A tryptophan near the end of the chain stands out in this site on the bacterial ribosomal silencing factor RsfS, its broad ring set among leucines and tyrosines. The binder facing it is a helical minibinder of 69 residues. All structures and effects on binding described here are computed, not measured.

Target sequence: MEEQLKKIGKRQKPVLPESLQDSKVLALEIVKVAWDRNAYQTKIYDVRKLIDYTDLFVVLSGRSERQVASIADSIQAEMKAAGAVPIGVEGRQSGTWILLDYGSVVVHIFTRDAREYYDLDRLWADAPLVKVQEPQWVLDFARDESYDF

Starting binder: MSSYLIERLEAMFDYFLKELGVARDSPEAQEVLEEVREVLSSDDDGSYQEGYKLIRDFVRRVKARQAAR

Folding the sequences together gives this model.
């Protein structure tokens, strides 16, 4: 028993309810919460054939460090209410790039400048995209510069 | 949880090594791995982002060399 356990890698598993075991379902629930908090530029990269520790990268933008933090906090609160707890949270102190690790889905939330600087979209450009339709209010928000207080 | 973050960045690095045709035991790849592990050893907020940047910069560097041929 213990010898077999020693050969298993040190992979942590998140706490997820049965309804969220499907990574696409989990990702869609996450982006719905994010959209309610005015996240935009939503992309979902399907990386399951490229790396072995996750299925999907959910990539989101906020207009400020404060909004990025608010998006991350809202995702965590709503997912916790649904029974989902992440493995880890990175970058919360600065708020320029926050990572929420739900195991089969890793969420990346950037300010606009950080997203351009870290260039995740180009680095993973060869990964297939999961089709997602942003609601009209998200599309309108992305074009409306008056929200940049 | 620096140990699980190291595994994740190493998995990312291994993918790009394979895509770029760079041997993992080459001096350049080993230097990047050492830098990533060192950055993550601090366990500071932002360590993952720093490790990611090291890998991204490596990928950019190799791609630029290959495009120059």
């Amino acid at each position: 028993m213990e010898e077999q356990l020693k050969k298993i890698g040190k992979r942590q598993k998140p706490v997820l309810p049965e309804s969220l075991q499907d990574s696409k379902v989990l990702a869609l629930e996450i982006v719905k919460v994010a959209w309610d908090r005015n996240a935009y530029q939503t992309k979902i990269y399907d990386v399951r054939k490229l790396i072995d520790y996750t299925d999907l990268f959910v990539v989101l933008s906020g207009r400020s460090e404060r909004q990025v933090a608010s998006i991350a906090d809202s995702i965590q609160a709503e997912m916790k209410a649904a029974g989902a707890v992440p493995i880890g949270v990175e970058g919360r102190q600065s708020g320029t790039w926050i990572l929420l690790d739900y195991g089969s889905v890793v969420v990346h939330i950037f300010t606009r400048d950080a997203r351009e600087y870290y260039d995740l979209d180009r680095l993973w450009a060869d990964a297939p995209l999961v089709k997602v339709q942003e609601p009209q209010w998200v599309l309108d928000f992305a074009r409306d510069e008056s929200y940049d207080f | 949880m620096s140990s699980y973050l190291i595994e994740r960045l190493e998995a990312m690095f291994d993918y790009f090594l394979k895509e770029l045709g760079v041997a993992r035991d080459s001096p350049e790849a080993q230097e990047v791995l050492e830098e990533v592990r060192e950055v993550l050893s601090s366990d500071d907020d932002g360590s993952y982002q720093e490790g990611y940047k090291l890998i991204r910069d490596f990928v950019r560097r190799v791609k630029a060399r290959q495009a120059a041929r």

At the start, the binder's first helix runs from target I87 and E90, past target Y53, to that tryptophan, W124. Its third helix lies against target W97, Y117, Y118 and L123. Each variant is made from the running best and compared with it, and mutations always name binder residues.

## Variant 1: position 12

What happens when M12→D puts a short, acidic side chain in the first helix?

Result: The mutation is predicted to improve binding and enters the running best. Methionine rests against target W124; aspartate keeps that contact and also meets target Y53, forming a hydrogen bond. Nearby, binder Y52 shifts its hydrogen bond from the target's Y118 backbone to W124. A compact polar group seems to suit this spot.

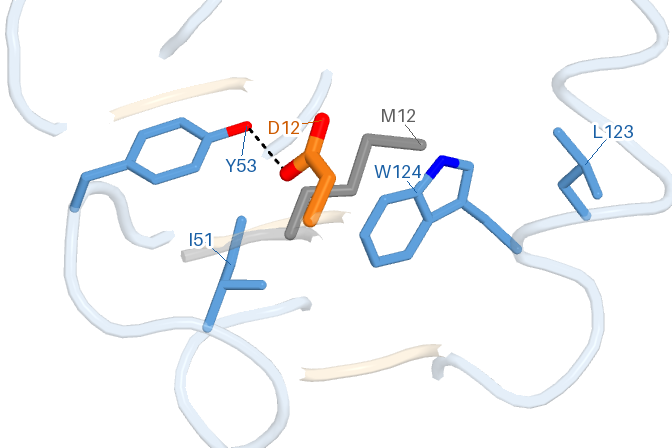
M12→D, with the old side chain in gray, the new one in orange, and target I51, Y53, L123 and W124 in blue. Throughout, dashed lines are the polar contacts of just the one model drawn; some don't hold up in repeat predictions, and the text doesn't count them.

## Variant 2: positions 12 and 56

How does D12→A fare together with R56→W in the third helix?

Result: This variant is expected to be a much weaker binder and is dropped. Alanine cannot hydrogen-bond to target Y53. Tryptophan bonds to the target backbone at Y118 instead of Y117, and binder R60 loses its salt bridge to target D119. Either mutation could be responsible.

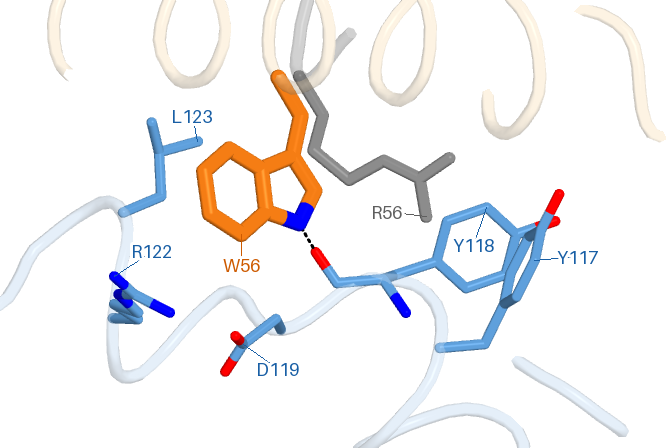
R56→W beside target Y117, Y118, D119, R122 and L123.

## Variant 3: position 12

What does a large ring do here, with D12→W alone?

Result: It is predicted to impair binding greatly, so D12 stays. Tryptophan still hydrogen-bonds to target Y53 and also reaches target F57 and H108, but binder Y52 loses its bond to target W124. The bulk may disturb its neighbours more than the added contacts repay.

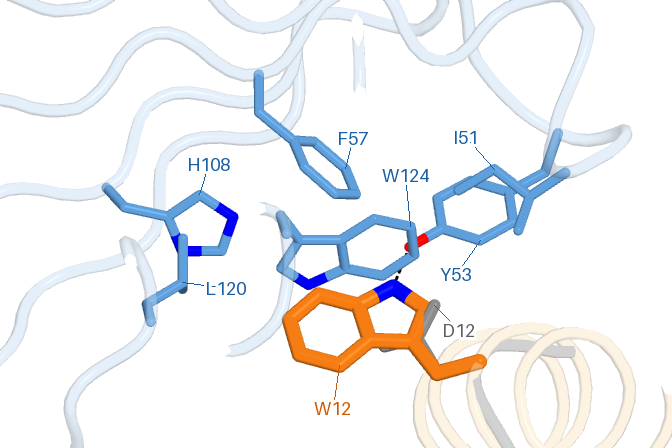
D12→W among target Y53, F57, H108 and W124.

## Variant 4: position 45

What follows from D45→Y, in the loop before the third helix?

Result: Predicted binding is about the same, and D45 is retained. Aspartate touches target G91 and Q93 and hydrogen-bonds to the S94 backbone, whereas tyrosine meets only Q93. Those particular loop contacts appear dispensable.

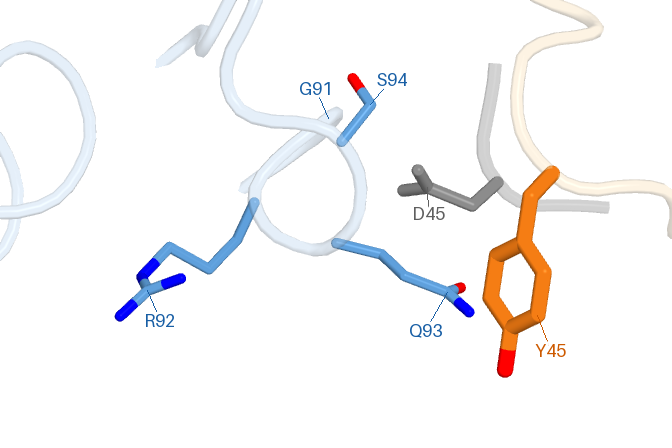
D45→Y next to target G91, R92, Q93 and S94.

## Variant 5: position 4

Does trimming the start of the first helix with Y4→V make a difference?

Result: Little change in binding is expected, and the running best stands. Tyrosine lies against target Q12 and I87, while valine only grazes target Q12, suggesting that the ring contributes little.

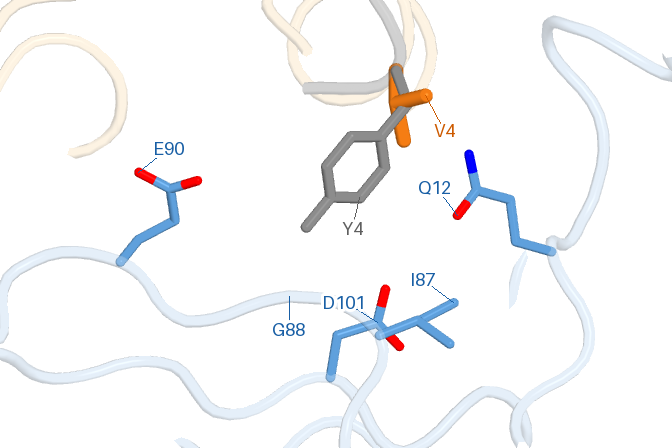
Y4→V near target Q12, I87, E90 and D101.

## Variant 6: positions 4, 8 and 11

What do Y4→Q, R8→L and A11→M do along the first helix?

Result: The variant is predicted to bind more weakly and is set aside. Glutamine hardly reaches the target, and methionine adds a contact with target I8. Leucine stays against target Y53 but cannot replace arginine's salt bridge to target D101. That lost pairing is a plausible cause, though it is not tested alone.

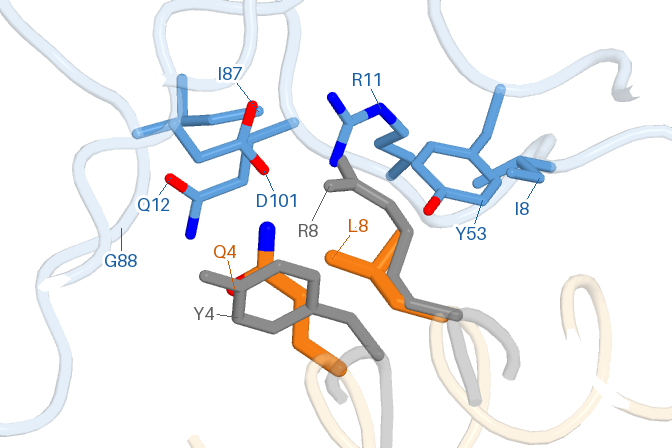
R8→L and Y4→Q with target R11, Q12, Y53, I87 and D101.

## Variant 7: positions 45 and 52

How does the loop mutation D45→N combine with Y52→L in the third helix?

Result: A weaker binder is expected, so neither is kept. Asparagine loses the bond to the target's S94 backbone. Leucine touches target W97 and L120 but gives up tyrosine's contacts with Y118 and L123 and its bond to W124. It may be too small to span this aromatic patch.

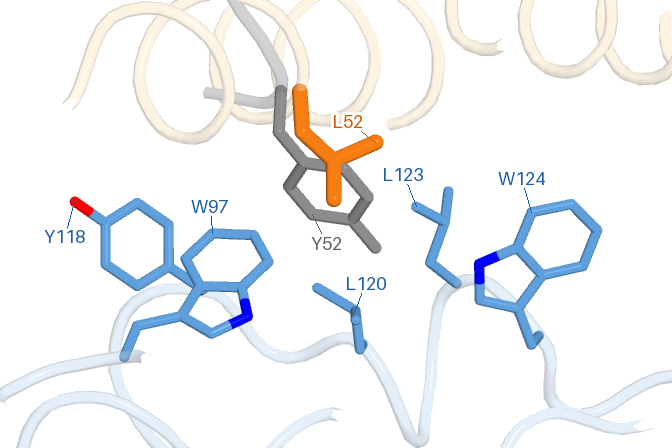
Y52→L amid target W97, Y118, L120, L123 and W124.

## Variant 8: positions 5, 8 and 12

What if the first helix takes L5→R, R8→H and D12→F at once?

Result: Together they are predicted to impair binding, and the running best is unchanged. Arginine at 5 gains a salt bridge to target E90, while histidine trades the bridge to target D101 for hydrogen bonds and wider packing. Phenylalanine meets target L123 and W124 but loses the bond to target Y53. The polar losses may outweigh the gains.

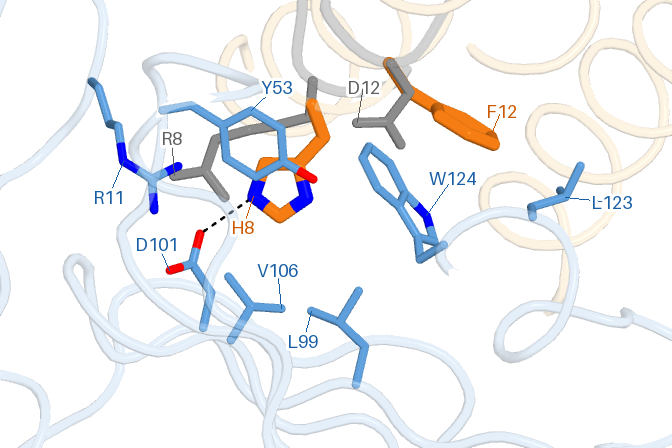
R8→H and D12→F with target R11, Y53, D101, L123 and W124.

## Variant 9: position 15

What comes of exchanging a ring for a charge in the first helix, with Y15→K?

Result: Binding is predicted to stay much the same, and Y15 remains. Lysine preserves the contacts with target L50 and W124, adds target I51, and forms a salt bridge to target D126. The cost of taking water away from those charges may cancel the benefit of pairing them.

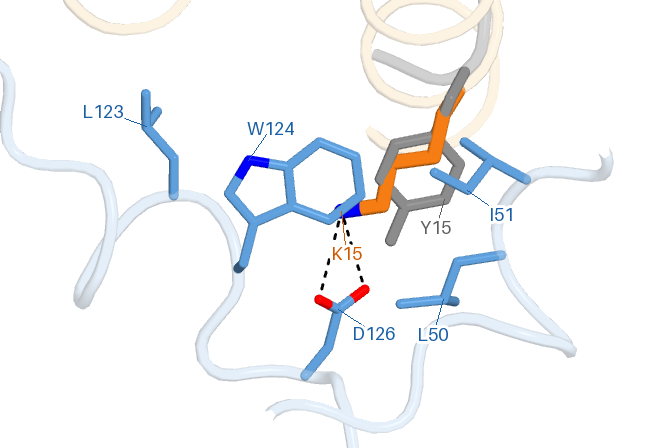
Y15→K beside target L50, I51, W124 and D126.

## Variant 10: positions 12 and 16

How do two conservative mutations in the first helix, D12→E and F16→Y, turn out?

Result: The pair is predicted to bind far more weakly and is discarded. Glutamate keeps aspartate's partners, target Y53 and W124. The new tyrosine hydrogen-bonds to W124, while binder Y52 stops doing so. These contacts do not explain so large a drop, though both side chains grow and crowding is possible.

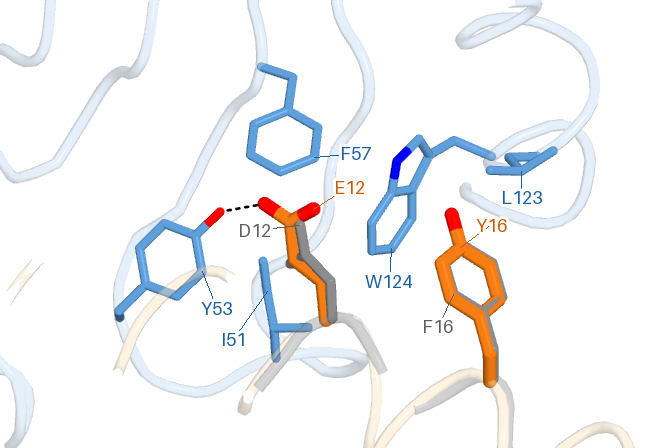
D12→E and F16→Y against target Y53, F57, L123 and W124.

## Variant 11: positions 52 and 60

What is the effect of Y52→W with R60→H, both in the third helix?

Result: This variant is expected to be a stronger binder and becomes the running best. Tryptophan keeps target W97, Y118 and L123, extends its packing to L120 and W124, and hydrogen-bonds to the Y118 backbone. Histidine replaces the salt bridge to target D119 with a hydrogen bond and packing. Fuller coverage of the hydrophobic patch is a likely reason, but the two mutations are not separated.

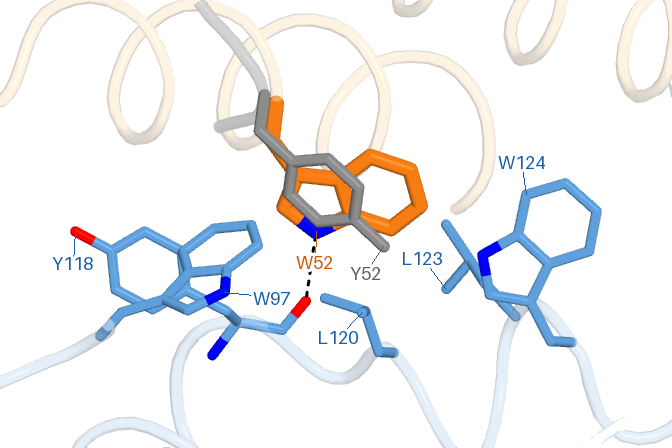
Y52→W among target W97, Y118, L120, L123 and W124.

## Variant 12: positions 3, 5 and 16

What about S3→A near the amino terminus, with L5→P and F16→L in the first helix?

Result: Weaker binding is predicted, and none is carried forward. Position 3 has no lasting target contact in either form. Proline nearly loses target E90 and may unsettle the helix, while leucine keeps target L123 but falls short of W124. Either loss could matter.

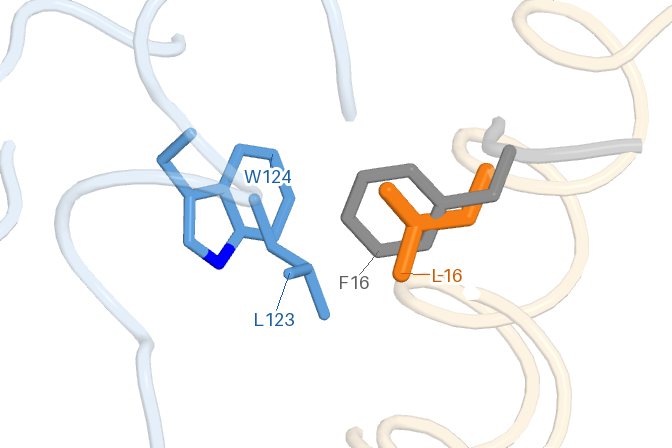
F16→L facing target L123 and W124.

## Variant 13: positions 2, 6 and 49

Do S2→N, I6→L and Q49→H shift the balance?

Result: Expected binding hardly moves, so the running best holds. Positions 2 and 6 make no sustained contact with the target, before or after. In the third helix, histidine reproduces glutamine's bond to the target's W97 backbone and its packing with W97 and Y118, and also touches E90. It seems an adequate substitute.

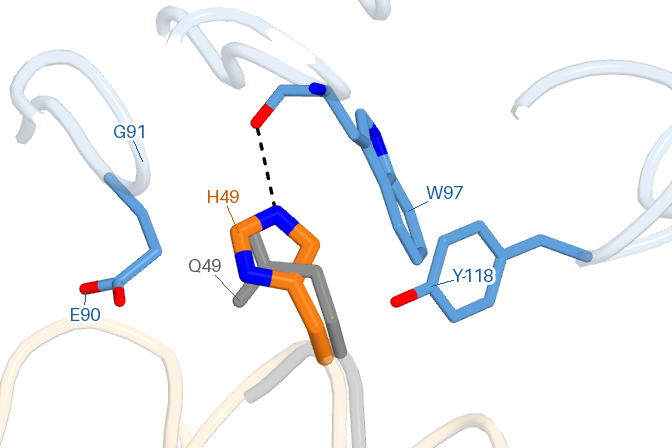
Q49→H near target E90, G91, W97 and Y118.

## Variant 14: positions 49 and 53

And if Q49→H comes with K53→A, one turn further along the helix?

Result: The variant is predicted to bind about as tightly and is not adopted. Histidine again preserves the backbone bond to target W97. Alanine gives up lysine's contact with target Y117 and only brushes Y118, which suggests that the lysine contact is a minor one.

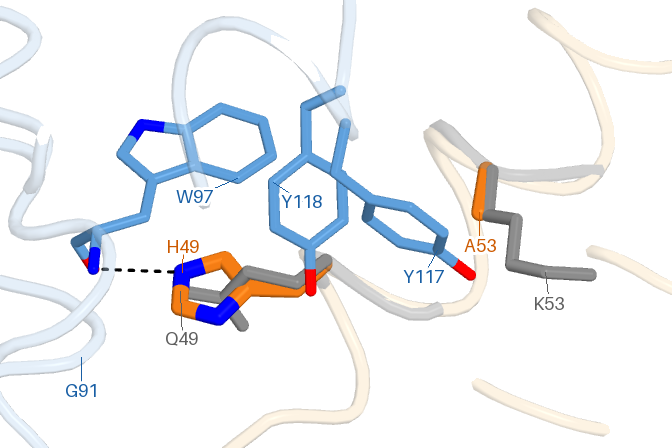
Q49→H and K53→A with target G91, W97, Y117 and Y118.

## Variant 15: positions 16, 53 and 56

How does F16→Y behave alongside K53→I and R56→K?

Result: These mutations are predicted to impair binding severely and are left behind. Tyrosine adds a bond to the target's L123 backbone, and isoleucine adds contact with target Y118. Lysine retains arginine's bond to the target's Y117 backbone but no longer packs against that residue. The contacts leave the size of the loss unexplained. F16→Y also appears in variant 10, so its hydroxyl is a suspect, though an unproven one.

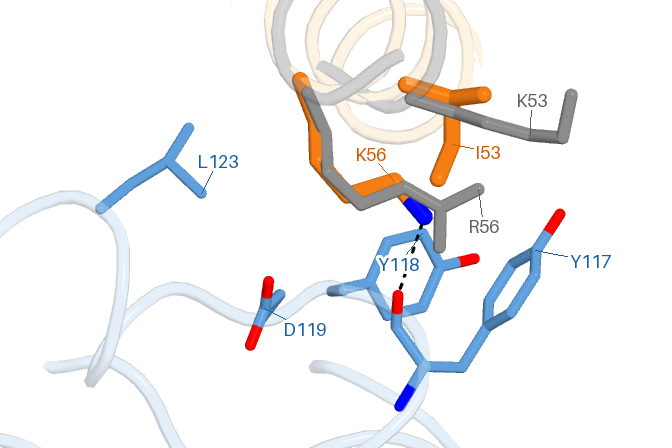
R56→K and K53→I beside target Y117, Y118, D119 and L123.

## Variant 16: positions 4, 5 and 53

What happens when Y4→R, L5→R and K53→E alter the charge on both contacting helices?

Result: The variant is predicted to bind more tightly, and all three mutations join the running best. Where tyrosine only skims the surface, R4 forms a salt bridge to target D101 and hydrogen-bonds to the target backbone at Y53 and G103. Binder R5 and R8 both gain salt bridges to target E90, and binder E53 hydrogen-bonds to target Y117. The arginines plausibly complement the acidic patch formed by E90 and D101.

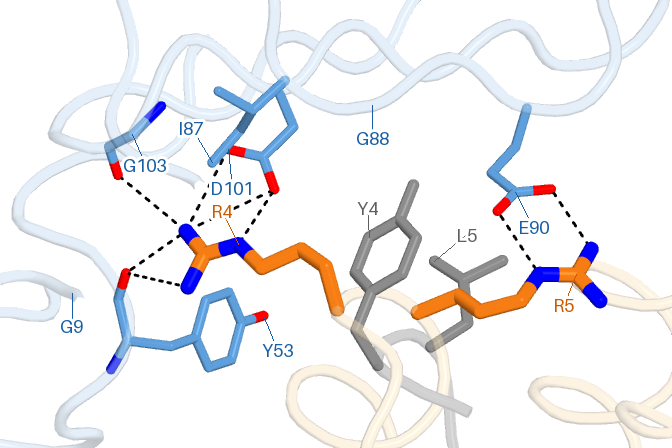
Y4→R and L5→R with target Y53, I87, E90, D101 and G103.

## Variant 17: position 15

Does removing a hydroxyl through Y15→F matter?

Result: Predicted binding is essentially unchanged, and tyrosine stays. Both rings lie against target L50, I51 and W124. As with lysine earlier, a side chain able to cover this hydrophobic surface seems sufficient.

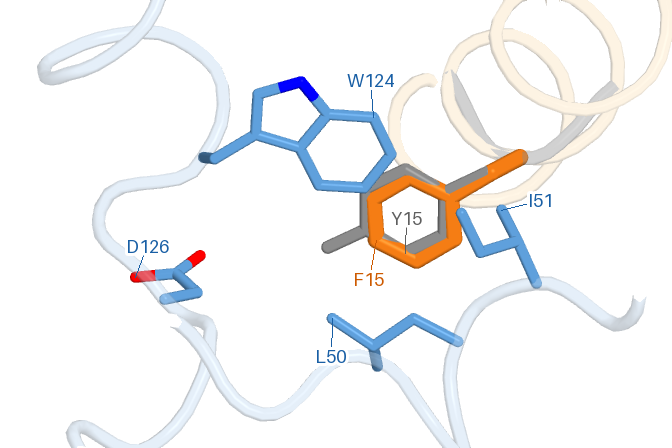
Y15→F next to target L50, I51, W124 and D126.

## Variant 18: positions 8, 12 and 45

What do R8→N and D12→L in the first helix bring, combined with D45→G in the loop?

Result: A far weaker binder is expected, and the variant is rejected. Asparagine hydrogen-bonds to target Y53 but forfeits the salt bridges to target E90 and D101. Leucine exchanges target Y53 for target F57, and glycine loses the backbone bonds to target Q93 and S94. Given the tolerance at position 45 in variant 4, positions 8 and 12 are the likelier causes.

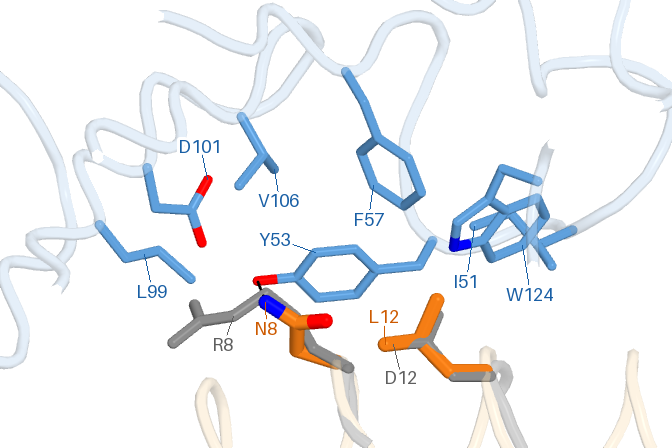
R8→N and D12→L among target Y53, F57, L99, D101 and W124.

## Variant 19: position 53

What does E53→K, a return to the starting residue, do?

Result: No appreciable change in binding is predicted, so E53 is kept. Lysine still touches target Y117 but lacks glutamate's hydrogen bond to it and its contact with Y118. This points to the two new arginines as the source of the gain in variant 16.

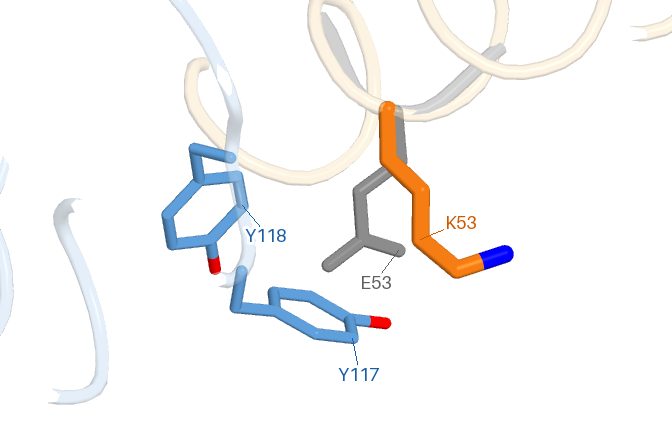
E53→K beside target Y117 and Y118.

## What this target wants

The best design overall is variant 16, which carries Y4→R, L5→R, M12→D, Y52→W, K53→E and R60→H. It is predicted to bind far more tightly than the starting design, and its interface is modelled with confidence.

Final binder: MSSRRIERLEADFDYFLKELGVARDSPEAQEVLEEVREVLSSDDDGSYQEGWELIRDFVHRVKARQAAR

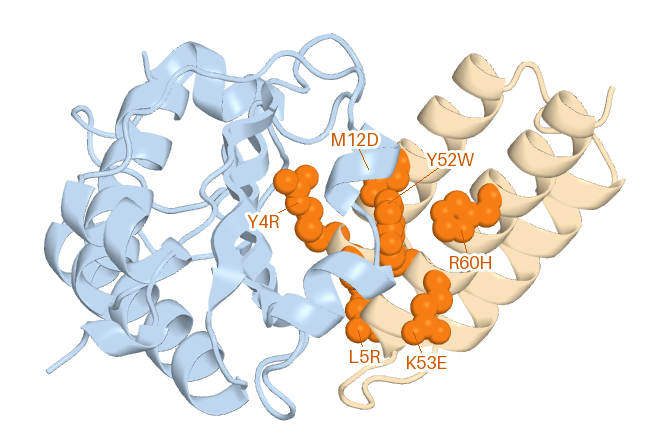
The whole final complex, with the target in pale blue, the binder in pale orange and side chains that differ from the start as orange spheres.

On the first helix, the predictions favor arginines at binder positions 4, 5 and 8, facing target E90 and D101. They favor a short aspartate at 12, between target Y53 and W124, the only gain traced to a single mutation, and phenylalanine at 16 against target L123 and W124.

On the third helix, they favor tryptophan at 52 across the target's hydrophobic patch of W97, Y118, L120, L123 and W124, together with histidine at 60 beside target D119. Arginine at 56 and either glutamine or histidine at 49 supply hydrogen bonds to the target backbone. Binder positions 15, 45 and 53 appear more forgiving.

The predictions argue most directly against tryptophan at 12. Combinations that otherwise replace D12, remove R8 or R56, alter F16, shrink position 52 or put proline at 5 are also disfavored. Extra contacts alone are a poor guide here: size and charge apparently need to match the patch that each side chain faces.